Mutations in a nanobody designed against Dictyostelium NEDD8-like protein 1

The target is the ubiquitin-like protein NEDD8-like protein 1 from Dictyostelium.

Target sequence: MLVKVSIHGQEYDLEVQPTDKIQEIKSKINELNGTPVEQIHPYIAGHAMKDGTTISDYPQIVEGSKIQVRVILKSQSDNSEKSEKSGKSEKDCILM

Starting nanobody (VHH), numbered sequentially along the chain: EVQLVESGGGLVQAGGSLRLSCVASGITISNHQLAWYRQPPGNERDWVATILRSYTAYADSVKGRFTVSRDNAKNTLYLQMNSLEPEDTATYYCWDNWEEIWGQGTLVTVSS

Predicted complex (target, then binder):
């Protein structure tokens, strides 16, 4: 089915299937505009759509529905590892 | 200046019916994606029904009892609620997903 995604006030048409997982939707958006998947947060009426769920888990979505996408740079995966590519950054978590 | 205004809420006995209206002003809502949501006392706002063109969808808890419709000539969204149950008690809001606006809500109280 065809839906619309709204990103930074721009609308894109996106072909989706009821069985598509939300992370697959994020991958399709990444292909459209290059936004890293971990920064993509789709919403329906203020409710975040979660990874691991499918389009069919959101029965409010019908043919032609708009999904609002927020781009959030404070994704947990961005935090400390980007600039420190030494083995050190890989293993701050090891010290736990 | 753009507004959605709900009306038609009130007190009703279990098994009864109500029809809610949502009148839009400052915009034309024909062909918009519209929805009804409800917020039970002390709870989150829950989705009830969606209408977009000829497509409709309903939450499982209201299927067969509630009907969403619109009258484009009156710029109005409706929710017909039949066979009401006490768990249907909530403030009902209309939502325009394209304008991203809520109405102020109308209270429905269903007594046993």
């Amino acid at each position: 089915m065809l839906v619309k995604v709204s990103i930074h006030g721009q609308e894109y048409d996106l072909e989706v299937q009821p069985t598509d997982k939300i992370q697959e939707i994020k991958s399709k958006i990444n292909e459209l505009n290059g936004t890293p998947v971990e920064q993509i947060h789709p919403y329906i009426a203020g409710h975040a759509m979660k990874d691991g769920t499918t389009i069919s888990d959101y029965p409010q979505i019908v043919e032609g529905s708009k999904i609002q996408v927020r781009v959030i740079l404070k994704s947990q995966s961005d935090n400390s590892e980007k600039s420190e590519k030494s083995g050190k950054s890989e293993k701050d978590c090891i010290l736990m | 200046e753009v507004q959605l205004v709900e009306s038609g809420g009130g007190l009703v006995q279990a098994g009864g019916s109500l029809r809610l209206s949502c009148v839009a002003s400052g915009i034309t809502i024909s062909n918009h994606q519209l929805a009804w949501y409800r917020q039970p006392p002390g709870n989150e706002r829950d989705w009830v029904a969606t209408i977009l063109r000829s497509y409709t969808a309903y939450a499982d808890s209201v299927k067969g009892r509630f009907t969403v419709s619109r009258d484009n000539a009156k710029n109005t969204l409706y929710l017909q609620m039949n066979s009401l149950e006490p768990e249907d008690t909530a403030t009902y809001y209309c939502w325009d997903n394209w304008e991203e606006i809520w109405g102020q809500g109308t209270l429905v109280t269903v007594s046993s």

All structures and binding outcomes described here are computed, and none is measured experimentally.

Trial 1 introduces Q33N in CDR1 and L52Y in CDR2, and predicted affinity rises over the starting design. N33 keeps the hydrogen bond and packing with target S65 but loses the bond to the K66 backbone. Y52 lies against target E63 and G64, where leucine met V62 and G64. CDR3 also adjusts: binder W98 trades packing on target K66 for K4 and gains a hydrogen bond to the G64 backbone, while binder N97 gains packing on K66 and loses a bond to Q68. Neither mutation can be credited alone, and both enter the working design.

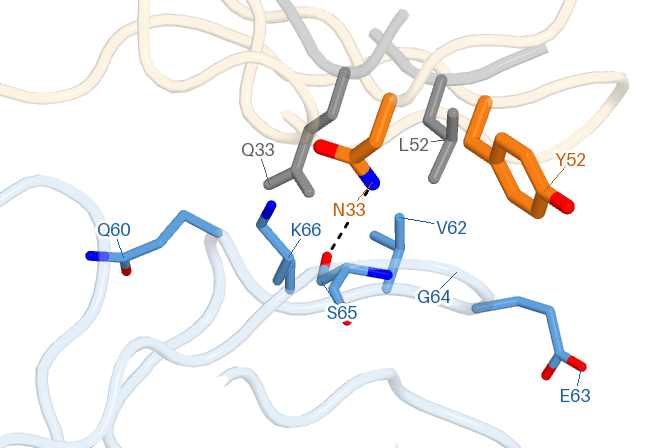
Q33N and L52Y beside target V62 to K66, with old side chains in gray, new ones in orange and target residues in blue. Dashes in these pictures mark polar contacts in a single prediction; the discussion ignores those that don't recur across predictions.

Trial 2 combines Y52H with E100L in CDR3, and the prediction places it far below the working design. H52 packs against target V62 and E63 and hydrogen bonds to the E63 backbone, but leaves G64, and binder Y55 loses touch with E63. L100 still rests on target K66 and Q68, but cannot form the salt bridge that glutamate made with K66. Either site could be responsible.

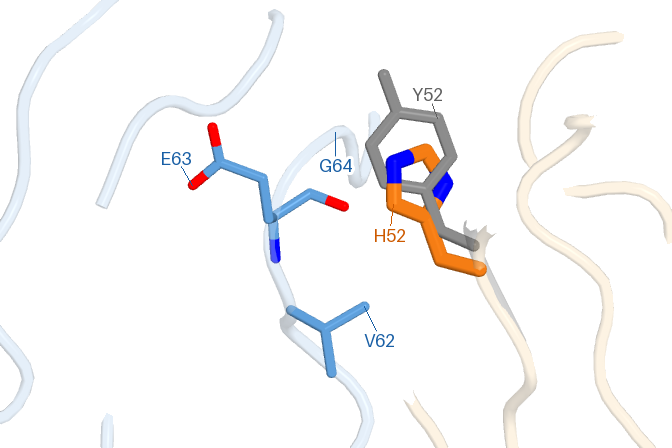
Y52H with target V62, E63 and G64.

Trial 3 makes E100F, and the variant is expected to bind less avidly than the working design. The ring covers target S6 as well as K66 and Q68, and binder W98 gains packing on K66. However, the salt bridge disappears, along with the hydrogen bonds from binder N33 to target S65 and from binder N97 to the K66 backbone. In this setting, the added packing apparently does not repay the lost polar contacts.

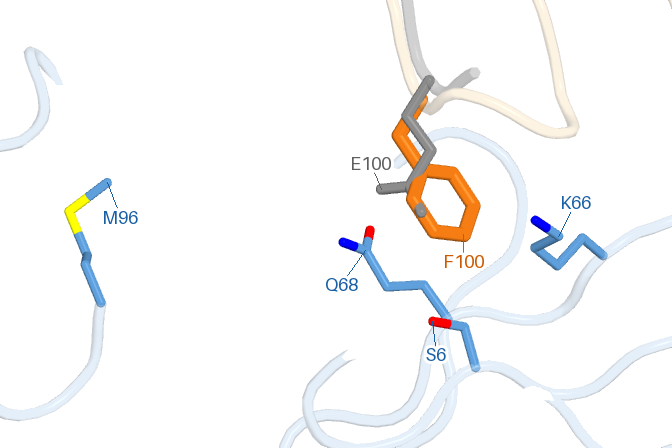
E100F with target S6, K66 and Q68.

Trial 4 changes two CDR3 residues with N97Q and W98D, and versus the working design, predicted binding is far worse. Q97 retains the bond to the target K66 backbone but no longer packs on S65. D98 forms a salt bridge with target K4, giving up the tryptophan's packing there and its bond to the G64 backbone. Neither this charge pair nor a new hydrogen bond from binder E100 to target Q68 seems to compensate.

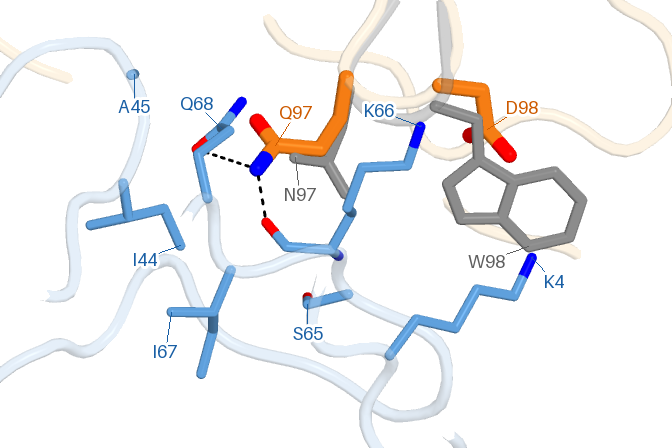
N97Q and W98D with target K4, S65, K66 and Q68.

Trial 5 carries A57L in CDR2 and W98H, and the binder is predicted to bind far worse than the working design. No reliable pose emerges, so the new contacts are unknown. Binder A57 only grazes target P59 and V62, and leucine may crowd them, while histidine offers less surface than tryptophan for target K4. Both explanations are tentative.

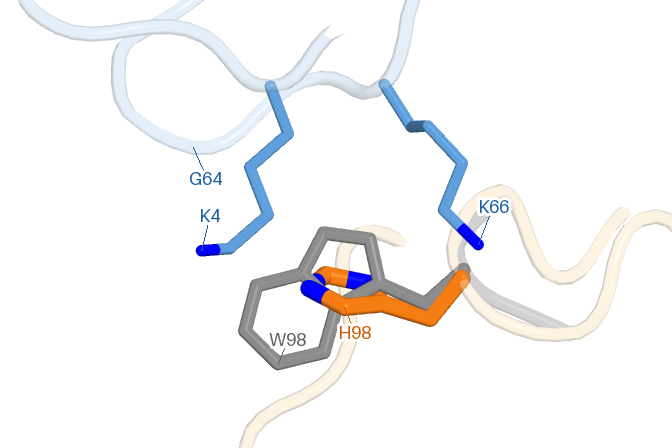
W98H with target K4, G64 and K66.

Trial 6 introduces N33Q and E100Q, and predicted affinity drops sharply. Q33 bonds to and packs on target S65 much as asparagine does. Q100 retains packing on target K66 and Q68, but its neutral amide cannot form the salt bridge. The lost charge is the visible difference, although the longer side chain at binder position 33 may also contribute.

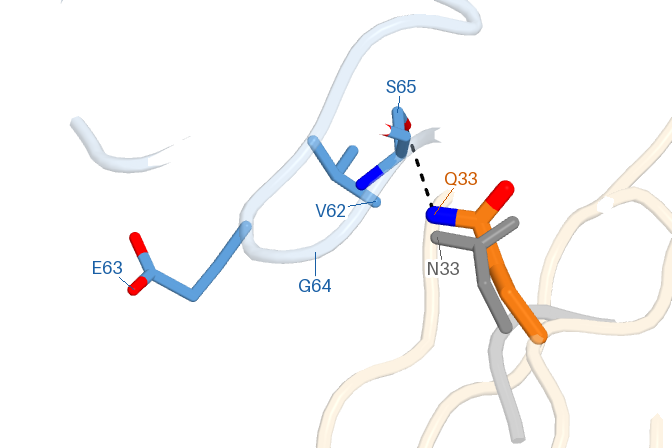
N33Q with target V62, E63, G64 and S65.

Trial 7 pairs Y52F with N97S, and the calculation puts it far beneath the working design. The binder's placement is too uncertain for contacts to be read. Phenylalanine lacks the tyrosine hydroxyl, and serine may be too short to reproduce the way binder N97 packs on target S65 and K66 and bonds to the K66 backbone.

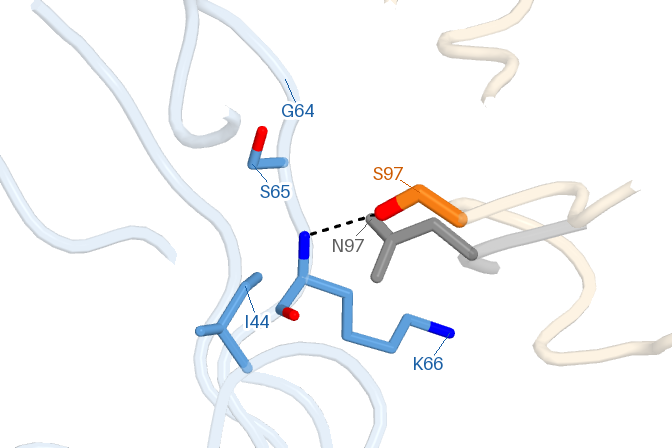
N97S with target I44, G64, S65 and K66.

Trial 8 makes Y52F alone, and the variant is expected to bind less tightly than the working design. F52 packs on target V62 and E63 instead of E63 and G64. The hydroxyl has no identified hydrogen bond to the target, but it may help the ring sit against G64, where the absence of a side chain permits close approach. The milder loss here suggests that N97S adds to the damage in trial 7.

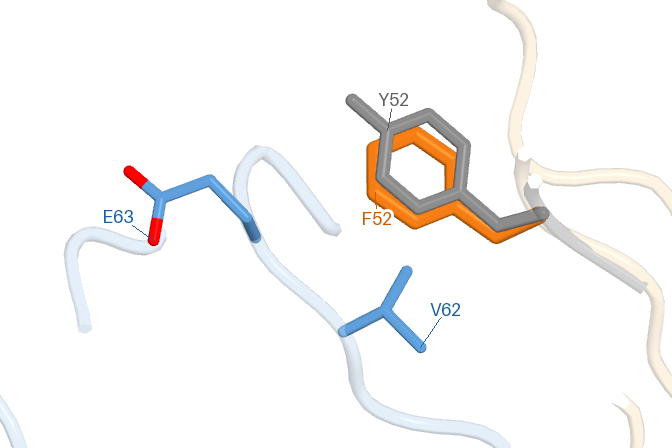
Y52F with target V62 and E63, with the old binder laid onto the new pose.

Trial 9 makes N33F, and against the working design, modelled binding is far weaker. The complex has no dependable pose. Phenylalanine cannot replace the side-chain hydrogen bond to target S65, and its ring is probably too bulky for a position so close to that loop.

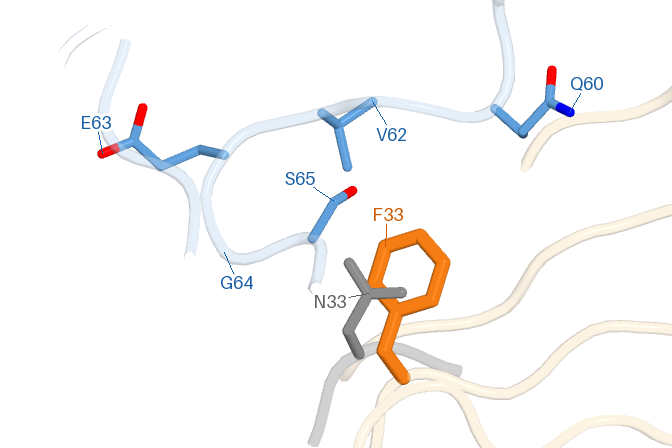
N33F with target Q60 and V62 to S65.

Trial 10 carries N97W and E100W, and the binder is predicted to fare far worse than the working design. Again no pose can be trusted. Two large rings replace polar residues that both engage target K66, so crowding and the loss of polar bonds are plausible causes, with the share of each mutation unknown.

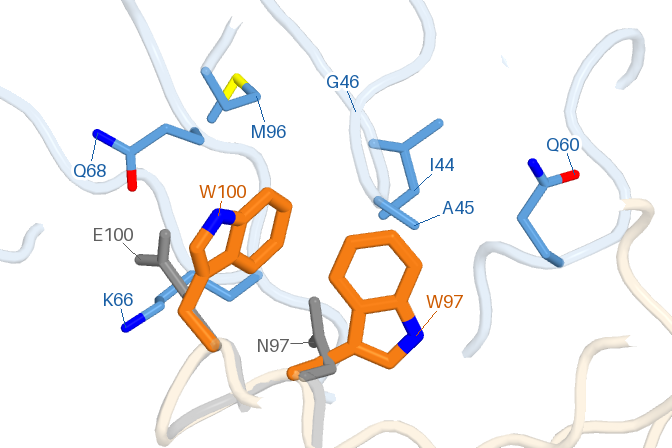
N97W and E100W with target I44, K66 and Q68, with the variant laid onto the earlier design's pose.

Trial 11 introduces Y52R and Y55S, both in CDR2, and computed affinity falls steeply. R52 keeps contact with target G64 and hydrogen bonds to the E63 backbone, without forming a salt bridge to its side chain. S55 has no lasting contact with the target, whereas tyrosine packed on V62 and E63. Removing both rings leaves this loop less covered, which may explain the loss.

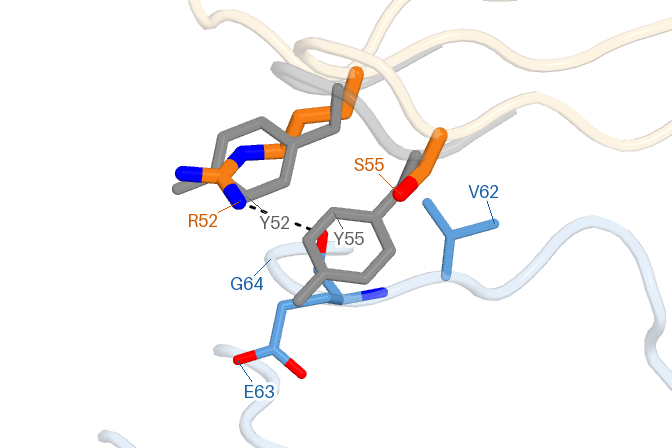
Y52R and Y55S with target V62, E63 and G64.

Trial 12 combines T50N in CDR2 with N97L, and the prediction ranks it far below the working design. The pose is unresolved. Binder T50 normally bonds to the target Q60 backbone and packs on V62, a dual role that may suit its hydroxyl and methyl groups. Leucine at binder position 97 is about the size of asparagine but has no side-chain group for hydrogen bonding. Either change could disturb the fit.

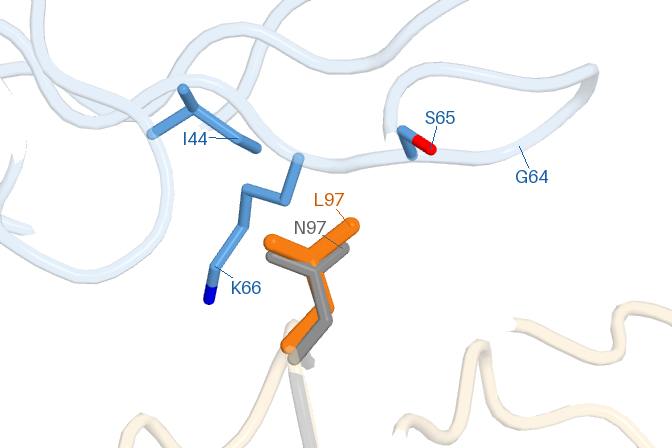
N97L with target I44, G64, S65 and K66, with the variant laid onto the earlier design's pose.

Trial 13 makes N33S and Y52R, and the variant is expected to bind about as well as the working design. S33 only brushes target G64 and S65, losing the hydrogen bond, and R52 packs on G64 alone. The contacts do not explain why these losses are tolerated. Arginine is evidently acceptable at binder position 52 in this pairing, which casts suspicion on Y55S in trial 11. The working design stays unchanged.

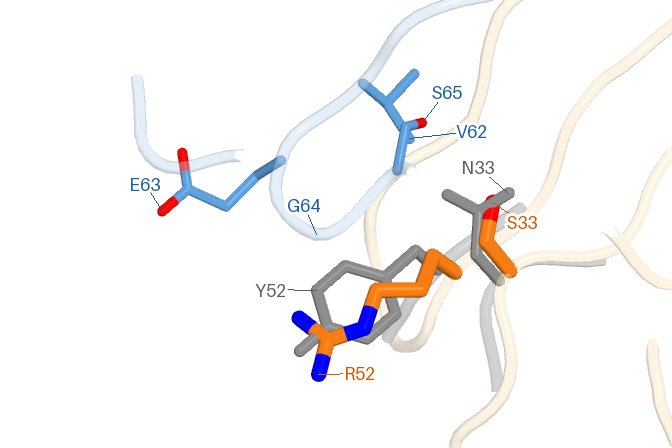
N33S and Y52R with target V62, E63, G64 and S65.

Trial 14 makes Y55T, and versus the working design, predicted binding is better. T55 keeps the packing on target V62 and gives up that on E63, so the contacts alone do not account for the gain. A compact branched side chain may fit beside valine more easily than a ring, while keeping a nonpolar contact that serine does not make. Y55T joins the working design.

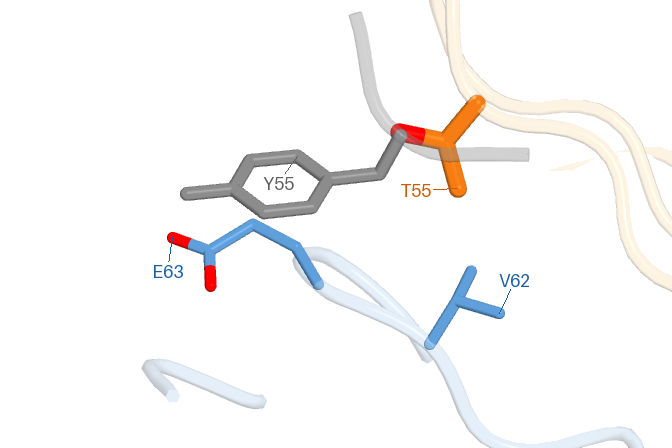
Y55T with target V62 and E63.

Trial 15 carries N33Q and W98Y, and the binder is predicted to bind far worse than the working design. Q33 holds on to target S65 but loses the packing on G64 that N33 now makes. Y98 packs on target K4 and K66 and keeps the bond to the G64 backbone, yet the bond from its own backbone to K66 is lost, as is that from the backbone of framework R45 to target H47. These losses suggest a wider shift in fit, attributable to neither mutation alone.

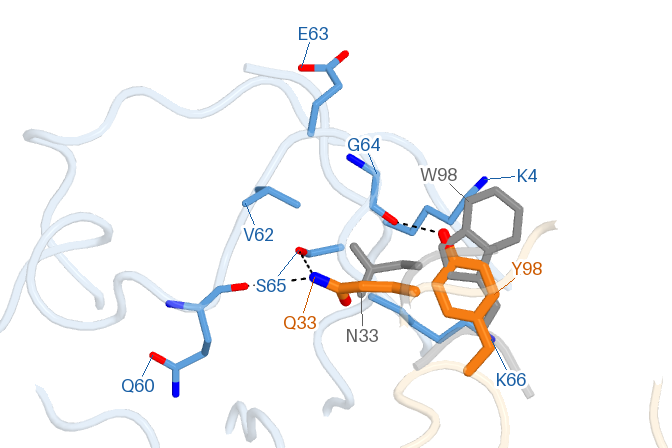
N33Q and W98Y with target K4, G64, S65 and K66.

Trial 16 introduces N33T and E100F, and predicted affinity goes up. T33 packs on target G64 and S65, and its hydrogen bond goes to the G64 backbone instead of S65. F100 again exchanges the salt bridge for broader packing across the target strand residues S6, K66 and Q68. Binder N97 gains packing on target S65, and binder W98 on K66. Unlike in trial 3, binder N97 keeps its bond to the K66 backbone. T33, or the T55 now present, may let the ring settle without disturbing its neighbours. Both mutations are carried forward.

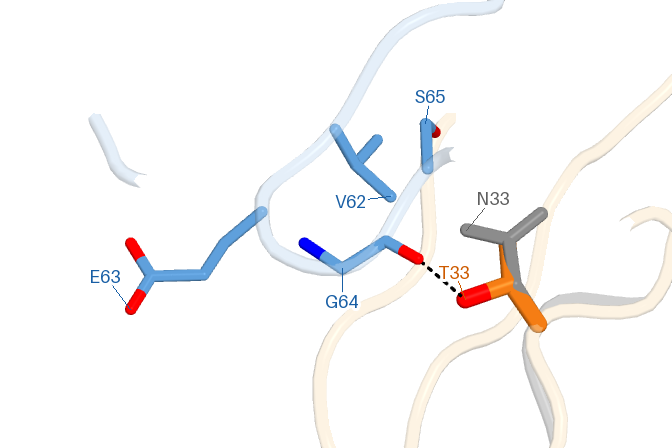
N33T with target V62, E63, G64 and S65.

Trial 17 combines T33P with T55D, and the calculation places it below the working design. Proline has no hydroxyl to bond to the target G64 backbone and makes only glancing contact with G64 and S65. D55 loses the already faint contact of threonine with target V62 and puts a negative charge near E63. Both changes are plausible costs, and neither is kept.

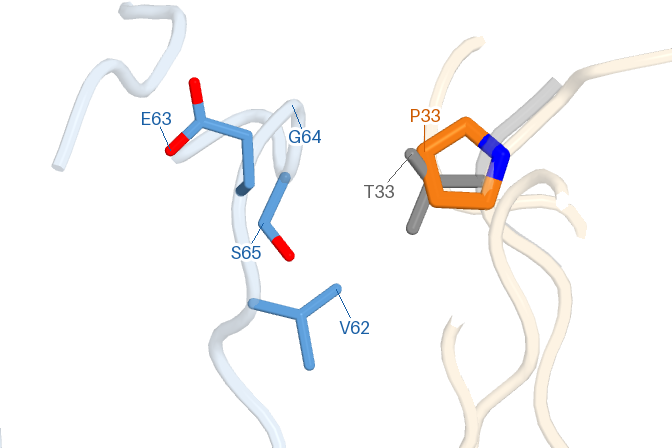
T33P with target V62, E63, G64 and S65.

The best design overall is that of trial 16, which differs from the start by Q33T, L52Y, Y55T and E100F. It is predicted to bind far better than the starting nanobody, with a confidently modelled interface.

Final sequence: EVQLVESGGGLVQAGGSLRLSCVASGITISNHTLAWYRQPPGNERDWVATIYRSTTAYADSVKGRFTVSRDNAKNTLYLQMNSLEPEDTATYYCWDNWEFIWGQGTLVTVSS

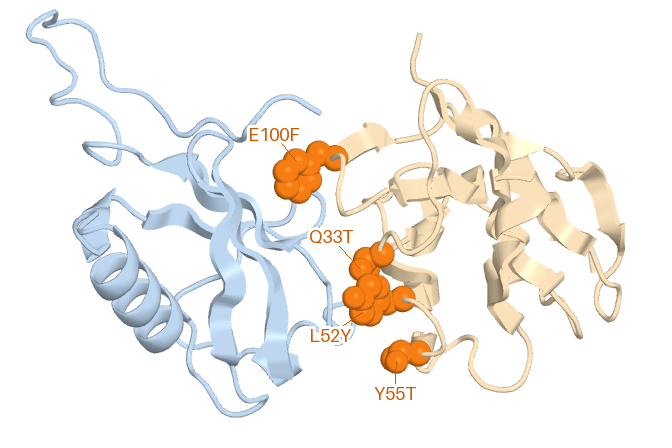
The whole final complex, with the target in pale blue, the binder in pale orange and the side chains that differ from the start as orange spheres.

The predictions favor a binder that fits closely around the target loop from V62 to S65 and the strand carrying K66. At binder position 33 they favor a small polar side chain, with threonine bonding to the G64 backbone. Position 52 suits tyrosine against target E63 and G64, though arginine is tolerated alongside binder S33, and position 55 suits a compact threonine near target V62. In CDR3, N97 and W98 supply hydrogen bonds to the target K66 and G64 backbones, and the tryptophan packs on K4 and K66. Every variant replacing either is predicted to be far worse, although each carries a second mutation. Position 100 depends on its surroundings: glutamate pairs with target K66, and phenylalanine is favored only in the design that also has T33 and T55.

The rest of the modelled interface rests on binder T50 and W47 against target P59, Q60 and V62, on binder Y37, W95 and W102 around target A45, and on the backbone bond from binder R45 to target H47. Of these, only T50 is varied, and never alone. The predictions argue against a bulky ring at position 33, against removing the hydroxyl of Y52, and against giving up the charge at position 100 without gaining packing. They also give no support to adding an isolated salt bridge at the cost of established packing and backbone hydrogen bonds.